Interviewer: The target is a Bacteroidales protein containing an alkyl hydroperoxide reductase subunit C/thiol specific antioxidant domain. Its sequence is: MSIKIGKYILTIFCFCLLSCKAAHRRKYITEHTCQMLGQTIVIPDNLCTTYNGIDTVLIPSPQKTNKSQIIVYVSTQECTLCKVSRLAAYKNIINFTQAQKGCHFKFIIDLPDEMEIETYYGLEKNPIDFPVYLDKKHSFVNLNKHIDFSDPFFNVFLLDENNQIQLIGDPVNNTELWNLYRLAIEQTATR

The starting design is an 82-residue minibinder: MRRWPALDLADRAAENLPGYQAVRIRRLSDDTFRFTLARADGEQVRLKGRVERAPGGEPEVVPEPLDEDDENDPVRRARLAA

Structure prediction before any mutation:
């Protein structure tokens, strides 16, 4: 791990001698990650679900579980339609969690009324054949005010069986991070 | 800003069915929806509605009896198989 990171840091250092933005970004990510790890997430129990934007279940179901969970949260501060068009990138991760009985995968979209029509149609145009949770009451943020979800980097994370954050960051196209996700999920399943 | 019109149709359908609430909405076409309504004891009914987008008008509920062919819905079958 350290040698490969060292090569990237050295390359970035040569290009960033004139820019403080990259250093400030890395410091912010490190500090916020340390603050988030181990914190408890409350998953709202008032979420609707939709299957490809076509078939929508309006009654919420209980979200309590004793299993690991990979959460992909789409906040109102992101481009919702951009994220919806890219959900298929999670297909291999979804397939892993469906084969692994100790883990769930959940897409949760913070969905204000003005975005509903566009989002339902976007899901239809980019079908993933997997349930997507819709947070129509801004409940995820309101139940987790101790966490700052305004930066999309922190909106993808792994929860353990007690809903505590174990890992942060999007494992799509990041083999090292995805290997850490799988190891953590397998360790939780053997406990 | 605009609420999803299917929700307005579901509310309208429920007004005439005391004790029922909309529990599922399926889009059949650009303006046609199927609603499943349920009572607390688990009894369900299914209706069809059409959103009319006439200028200056509200969406119109046009309830229709469900056909029996709902069991062959490929989206439903894919979901149940998962």
């Amino acid at each position: 791990m350290s040698i490969k990171i060292g090569k990237y840091i050295l390359t970035i250092f040569c290009f960033c001698l004139l820019s403080c933005k990259a250093a400030h970004r890395r410091k912010y990510i490190t500090e916020h990650t340390c603050q988030m790890l181990g914190q408890t997430i409350v998953i709202p129990d008032n979420l609707c679900t939709t299957y490809n934007g076509i078939d929508t279940v309006l009654i919420p179901s209980p979200q309590k579980t004793n299993k690991s969970q990979i959460i992909v949260y789409v906040s109102t501060q992101e481009c919702t339609l951009c994220k919806v068009s890219r959900l298929a990138a999670y297909k291999n991760i979804i397939n892993f969690t469906q084969a692994q009985k100790g883990c769930h995968f959940k897409f949760i979209i913070d969905l204000p009324d003005e975005m509903e029509i566009e989002t339902y149609y976007g899901l239809e145009k980019n079908p993933i054949d997997f349930p997507v949770y819709l947070d129509k009451k801004h409940s995820f943020v309101n139940l987790n005010k101790h966490i700052d979800f305004s930066d999309p980097f922190f909106n993808v994370f792994l929860l353990d069986e007690n809903n505590q954050i174990q890992l942060i960051g999007d494992p799509v196209n990041n083999t090292e991070l995805w290997n850490l996700y799988r190891l953590a999920i397998e360790q939780t399943a053997t406990r | 800003m605009r609420r999803w019109p299917a929700l307005d149709l579901a509310d309208r359908a429920a007004e005439n069915l005391p004790g029922y609430q909309a529990v599922r909405i399926r889009r059949l076409s650009d303006d046609t929806f199927r609603f499943t309504l349920a009572r607390a004891d688990g009894e369900q009914v299914r209706l069809k509605g059409r959103v009319e987008r006439a200028p200056g008008g509200e969406p119109e509920v046009v309830p229709e009896p469900l056909d029996e062919d709902d069991e062959n819905d490929p989206v439903r079958r894919a979901r149940l198989a998962a």

Where do they meet?

Designer: The binder's first strand pairs with the target backbone: binder Val23, Ile25 and Arg27 hydrogen-bond to target Leu58, Thr56 and Ile54, respectively. Binder Arg24 and Arg79 form salt bridges with target Asp55. The binder's opening loop lies against a target helix bearing Glu116, Ile117, Tyr120, Tyr121 and Glu124. All structures and binding effects here are computed, not measured.

Interviewer: The first step changes the binder by Arg2Val and Leu7Phe. What happens?

Designer: Predicted affinity rises, making this the incumbent, the design that further changes build on. In the binder's first helix, Leu7 touches only target Leu58, whereas the larger Phe7 ring also reaches target Cys48 and Lys136. That broader packing plausibly helps, though the changes aren't separated. The pose shifts too: binder positions 2 and 4 lose their steady contacts, Ala6 meets target Tyr120, and Arg26 pairs with target Asp55.

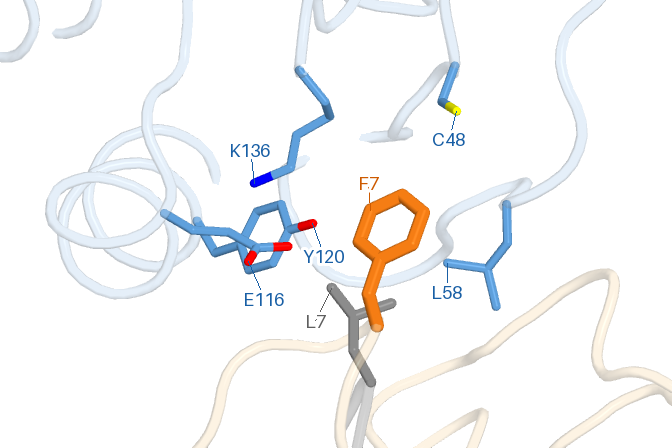
Leu7Phe, with the old side chain gray, the new one orange, and target Cys48, Leu58, Glu116, Tyr120 and Lys136 blue. In every panel, a dashed line is a polar contact in that particular model; the text follows the consensus of the predictions, so the two can differ.

Interviewer: What about adding Ala6Ile and Arg34Leu?

Designer: This design is predicted to bind more tightly and becomes the incumbent. Ile6, in the first helix, still rests on target Tyr120 and adds a backbone hydrogen bond to target Glu116, although binder Arg26 loses its salt bridge. Position 34, on the binder's second strand, has no lasting target contact either way. A better-seated helix is a reasonable inference, but neither change is tested alone.

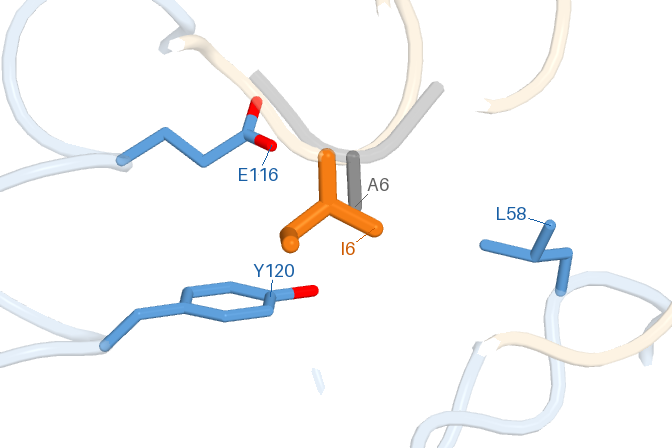
Ala6Ile beside target Leu58, Glu116 and Tyr120.

Interviewer: And Phe7Leu with Ile25Thr?

Designer: Predicted affinity is about the same, so the incumbent stays. Leu7 keeps only target Lys136 of the ring's partners, but the pose shifts and binder Ile6 picks up target Leu58, perhaps compensating. Thr25, branched like isoleucine and similarly suited to a strand, preserves the backbone bond to target Thr56 and the contact with Leu58.

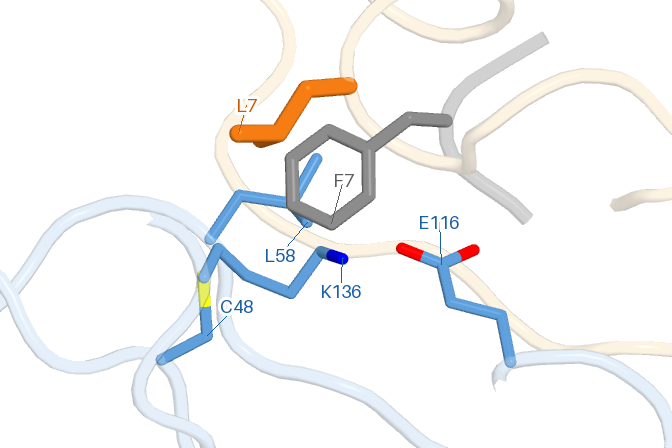
Phe7Leu among target Cys48, Leu58, Glu116 and Lys136.

Interviewer: How do Ile6Val and Arg24Lys fare?

Designer: Expected binding is essentially unchanged, and neither is kept. Val6 retains isoleucine's contacts and also touches target Thr56. On the first strand, Lys24 stays against target Val57 but loses the salt bridge to Asp55. Binder Arg26 takes over that bridge, which may cover the loss.

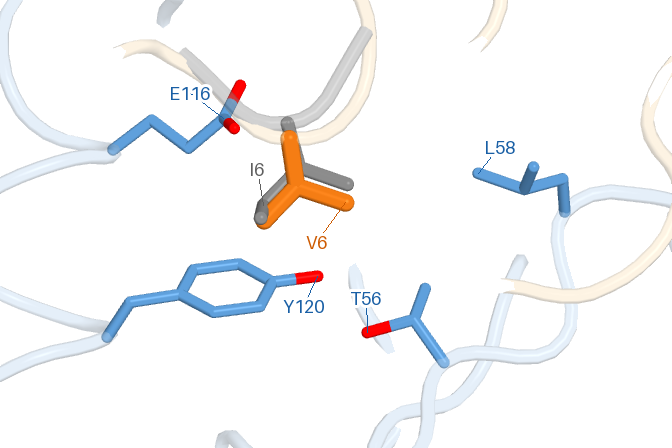
Ile6Val with target Thr56, Leu58, Glu116 and Tyr120.

Interviewer: What comes of Phe7Asp and Arg26Glu?

Designer: Predicted affinity falls sharply. No reliable bound arrangement emerges, so I can reason only from the old contacts. Aspartate puts a charge where the ring lay against target Cys48, Leu58 and Lys136, and glutamate replaces an arginine beside target Ile54 and the acidic Asp55. Lost packing and charge repulsion are both plausible causes.

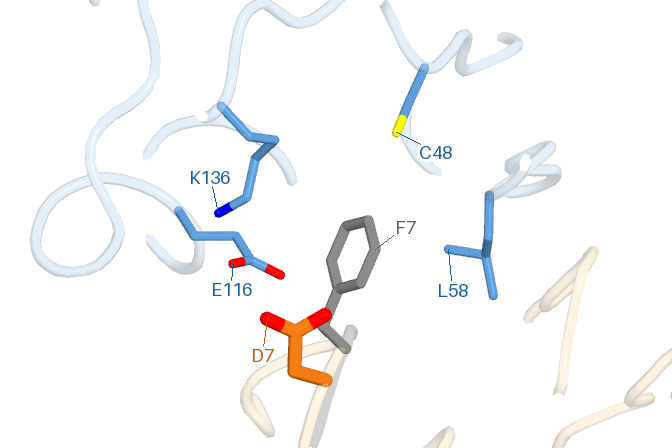
Phe7Asp laid onto the earlier design's pose, with target Cys48, Leu58, Glu116 and Lys136.

Interviewer: What do Ile25Met and Arg26Tyr do?

Designer: They leave predicted affinity about level, and the incumbent stands. Met25 maintains the backbone bond to target Thr56 and offers Leu58 another nonpolar side chain. Tyr26 loses target Ile54 but still lies against Asp55, suggesting that binder position 26 needn't be positively charged.

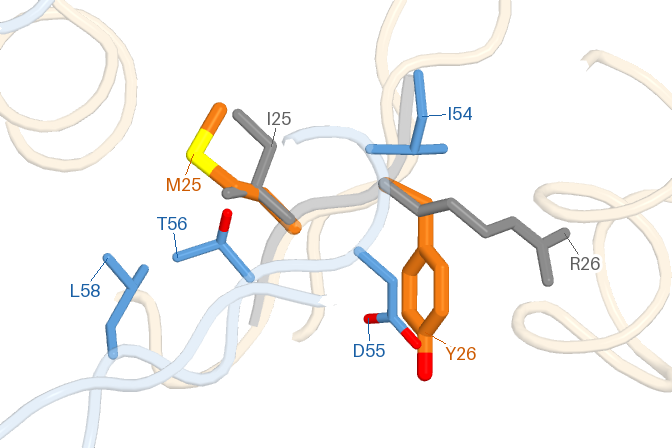
Ile25Met and Arg26Tyr alongside target Ile54, Asp55, Thr56 and Leu58.

Interviewer: And the step with Arg3Asn and Ile6Met?

Designer: It is expected to bind about as well, and isn't adopted. The incumbent's Arg3, in the opening loop, lies across target Ile117 and Tyr121 and forms a salt bridge with Glu124. Asn3 gives all that up. However, binder Met1 moves onto the same isoleucine and tyrosine, while flexible Met6 keeps its predecessor's contacts and adds target Thr56 and Leu58. Gains and losses may cancel.

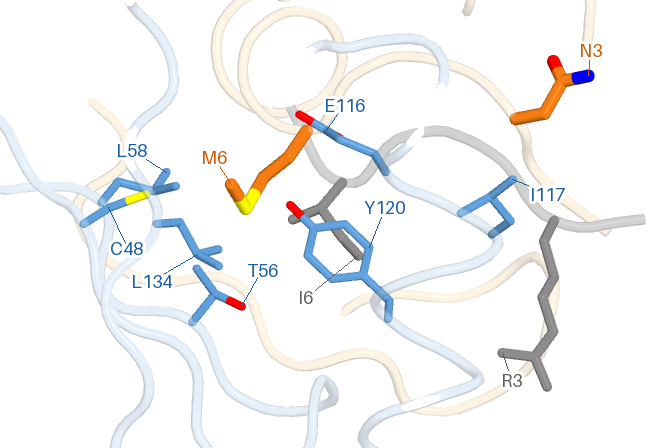
Ile6Met and Arg3Asn with target residues including Thr56, Leu58, Glu116, Ile117 and Tyr120.

Interviewer: How about Trp4Tyr with Ile6Leu?

Designer: Predicted binding hardly moves, so the incumbent remains. Either ring at binder loop position 4 only grazes target Ile117. Leu6, another aliphatic residue, keeps the backbone bond to target Glu116 and nestles against it, Thr56 and Tyr120. Binder Arg3 loses its salt bridge, while Met1 again reaches the target helix.

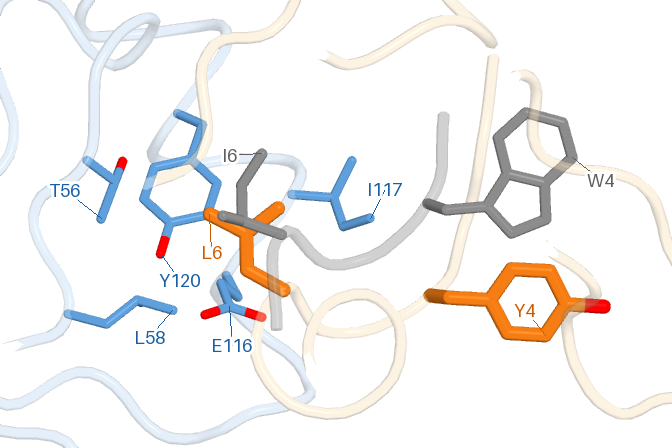
Ile6Leu and Trp4Tyr near target Thr56, Leu58, Glu116, Ile117 and Tyr120.

Interviewer: What if Ile6Val comes with Arg24Met?

Designer: There is no appreciable change in predicted affinity, and neither carries forward. Val6 behaves as before. Uncharged Met24 touches target Val57 but cannot form a salt bridge with Asp55, and binder Arg26 again supplies one. The neighboring arginines seem able to share this job.

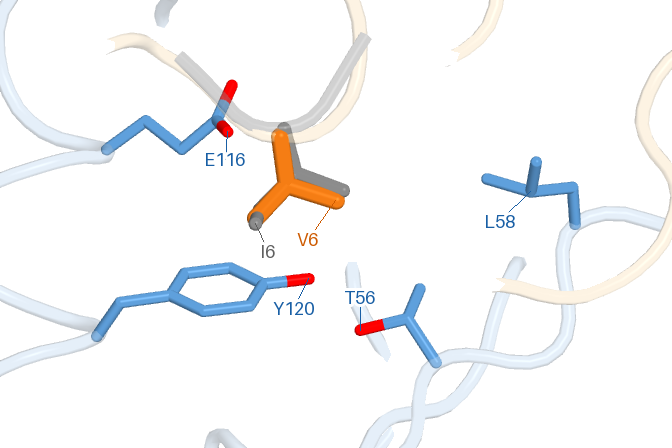
Ile6Val next to target Thr56, Leu58, Glu116 and Tyr120.

Interviewer: What follows from Ile6Phe and Val23Thr?

Designer: The variant is expected to be a weaker binder. Phe6 still meets target Tyr120 but loses the backbone bond to Glu116, and binder Arg3 and Pro5 lose contacts with the target helix. On the strand, Thr23 retains valine's bond to target Leu58 and contact with Ile59. I suspect the rigid ring fits poorly, though threonine's polarity could also contribute.

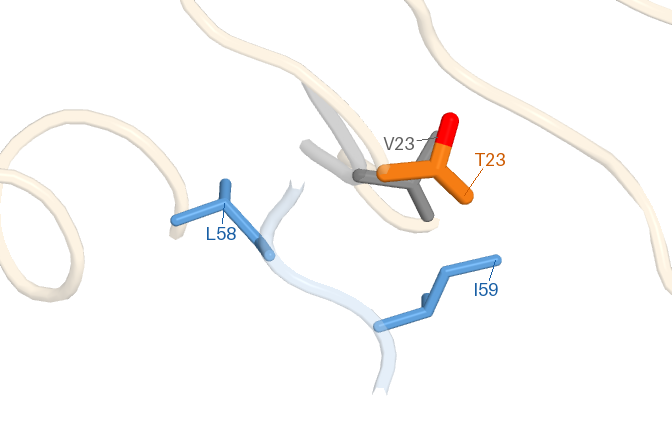
Val23Thr beside target Leu58 and Ile59.

Interviewer: And Arg3Phe with Arg26Lys?

Designer: Together they are predicted to destabilize the complex. Phe3 covers target Ile117 and Tyr121 but cannot pair with Glu124, and Lys26 keeps target Asp55 while losing Ile54. Similar losses are tolerated in earlier steps, so the contacts don't fully explain this result.

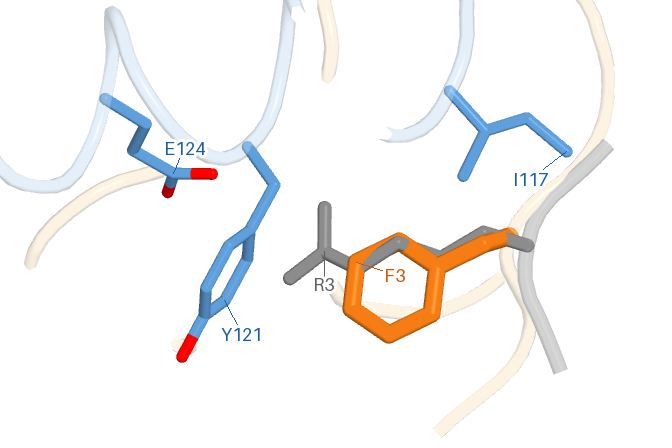
Arg3Phe with target Ile117, Tyr121 and Glu124.

Interviewer: Where do Ala22Ile and Arg26Asp lead?

Designer: To a large fall in predicted affinity, with no trustworthy pose to inspect. Ala22, on the first strand, only brushes target Leu58, and isoleucine adds bulk there. Asp26 would put a negative charge by target Asp55. That echoes the Glu26 variant and suggests repulsion, but each acid arrives with another change.

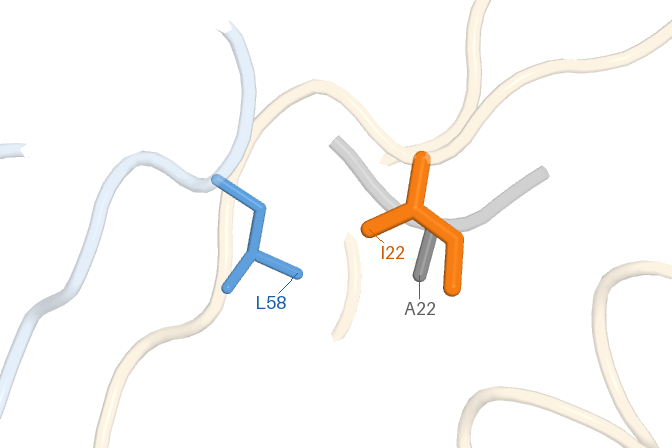
Ala22Ile laid onto the earlier design's pose, near target Leu58.

Interviewer: What is the effect of Ala22Tyr and Ile25Tyr?

Designer: The design is predicted to bind far more weakly. Tyr22 now presses against target Leu58, and Tyr25 keeps the strand pairing while adding a hydrogen bond to target Tyr120. But the pose shifts, costing the binder Arg3's salt bridge, Ile6's backbone bond and Phe7's contact with target Cys48. The bulky rings may gain local contacts at the expense of the overall fit.

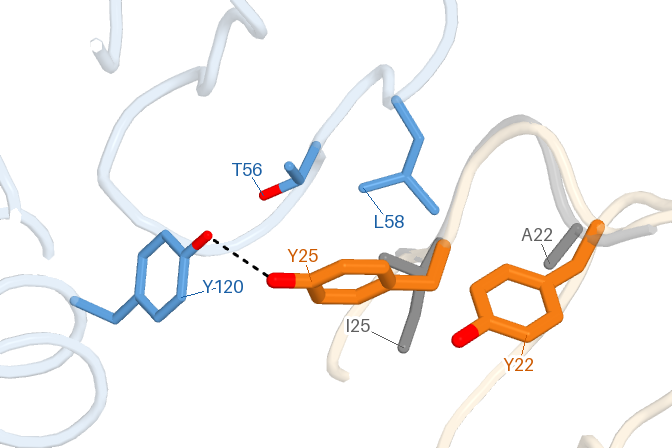
Ile25Tyr and Ala22Tyr with target Thr56, Leu58 and Tyr120.

Interviewer: How does Ile6Asp with Ala10Leu turn out?

Designer: Predicted affinity falls steeply. Asp6 holds neither target Glu116 nor Tyr120, and an acid is probably ill suited beside that glutamate and aromatic ring. Leu10, also in the first helix, turns a glancing touch on target Leu58 into packing. The binder shifts, gaining contacts through Trp4 and Arg79 but losing some through Arg3, Pro5 and Phe7.

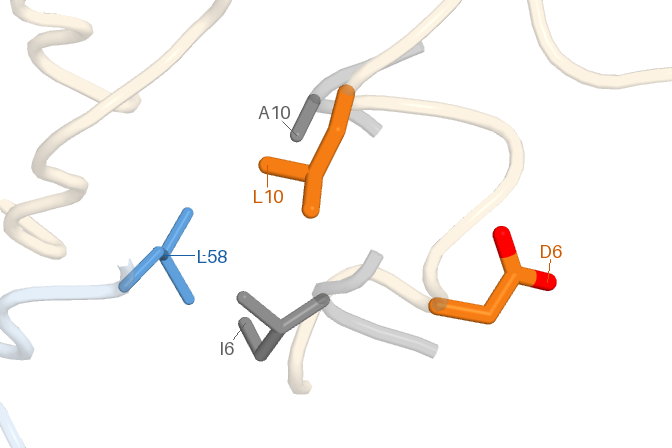
Ile6Asp and Ala10Leu near target Leu58, with the old binder laid onto the new pose.

Interviewer: What about Ile6Tyr and Ala22Met?

Designer: This is expected to be a much weaker binder. Tyr6 contacts target Thr56 and Tyr120 and hydrogen-bonds to the backbone of target Gly53, but loses the bond to Glu116, as phenylalanine does. Binder Arg3 loses its salt bridge and Phe7 leaves target Cys48. Met22, like alanine, scarcely reaches target Leu58. A ring at position 6 again looks awkward, though its effect isn't isolated.

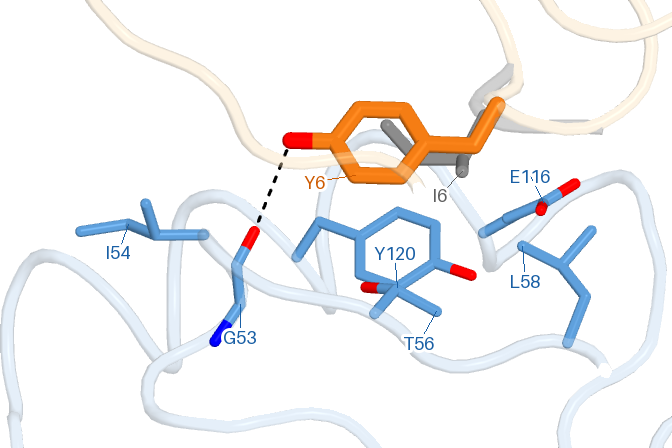
Ile6Tyr among target Gly53, Ile54, Thr56, Leu58, Glu116 and Tyr120.

Interviewer: And Ala22Met paired with Arg79Phe?

Designer: Predicted affinity falls. Arg79, in the binder's second helix, rests on target Tyr51, whereas Phe79 finds no steady partner. Met22 now sits against target Leu58, and binder Gln21 gains target Ile59. Arginine often lies favorably against aromatic rings, so losing that contact may outweigh these additions, unless Met22 is itself costly.

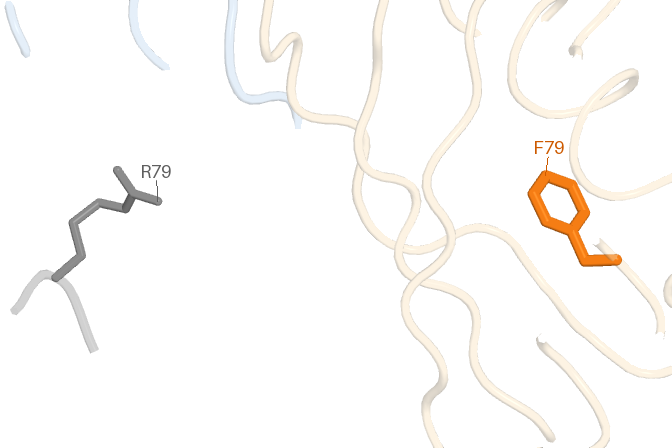
Arg79Phe, with the old binder laid onto the new pose and no target residue close enough to draw.

Interviewer: What happens with Ala22Glu and Arg79Ala?

Designer: The pair is predicted to destabilize the complex greatly. Short Ala79 loses target Tyr51, and Glu22 brings a charge to the fringe of the target's nonpolar Leu58 and Ile59. The pose shifts, and binder Arg3 leaves the target helix, although Trp4 and Arg27 gain contacts there. Either change could be responsible.

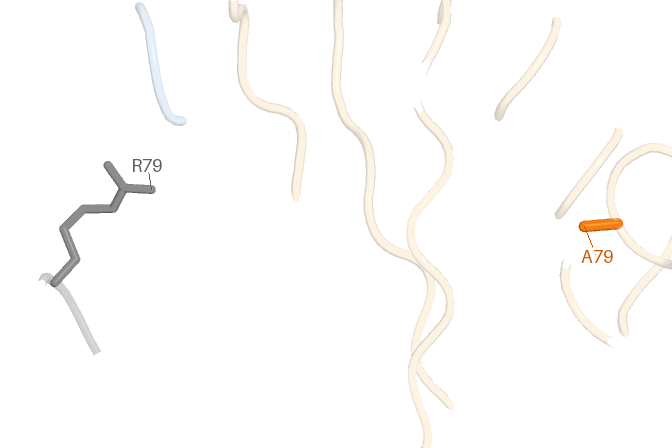
Arg79Ala, with the old binder laid onto the new pose and no target residue within drawing range.

Interviewer: Which design comes out best?

Designer: The incumbent from the second step, carrying Arg2Val, Ala6Ile, Leu7Phe and Arg34Leu. It is predicted to bind far more tightly than the start, with a confidently modelled interface. Its sequence is: MVRWPIFDLADRAAENLPGYQAVRIRRLSDDTFLFTLARADGEQVRLKGRVERAPGGEPEVVPEPLDEDDENDPVRRARLAA

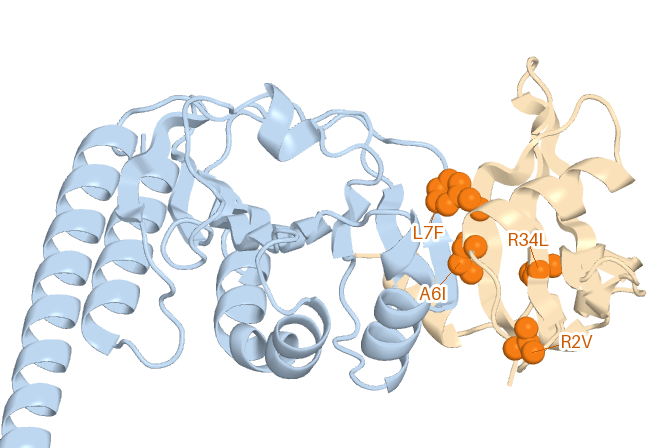
The final complex, with the target pale blue, the binder pale orange and the side chains that differ from the start as orange spheres.

Interviewer: So what does this target want from a binder?

Designer: The predictions favor a strand that pairs with target Leu58, Thr56 and Ile54 through binder positions 23, 25 and 27. Position 25 accommodates isoleucine, methionine or threonine. An arginine at 24 or 26 suits target Asp55, and Arg27 complements target Glu124.

In the binder's first helix, they favor an aliphatic residue at 6, whether isoleucine, valine, leucine or methionine, that meets target Tyr120 and preserves the backbone bond to Glu116. Position 7 suits a hydrophobic residue: phenylalanine spans target Cys48, Leu58 and Lys136, though a leucine variant fares similarly. Binder Arg79 appears worth keeping against target Tyr51, while Arg3 seems replaceable when other contacts compensate.

The predictions disfavor designs with acids at binder positions 6, 7 or 26, aromatic rings at 6 or 25, or larger replacements for Ala22. Every change comes paired, so these preferences are inferences. Across them, the predictions favor keeping strand and helix seated together over adding contacts that displace either.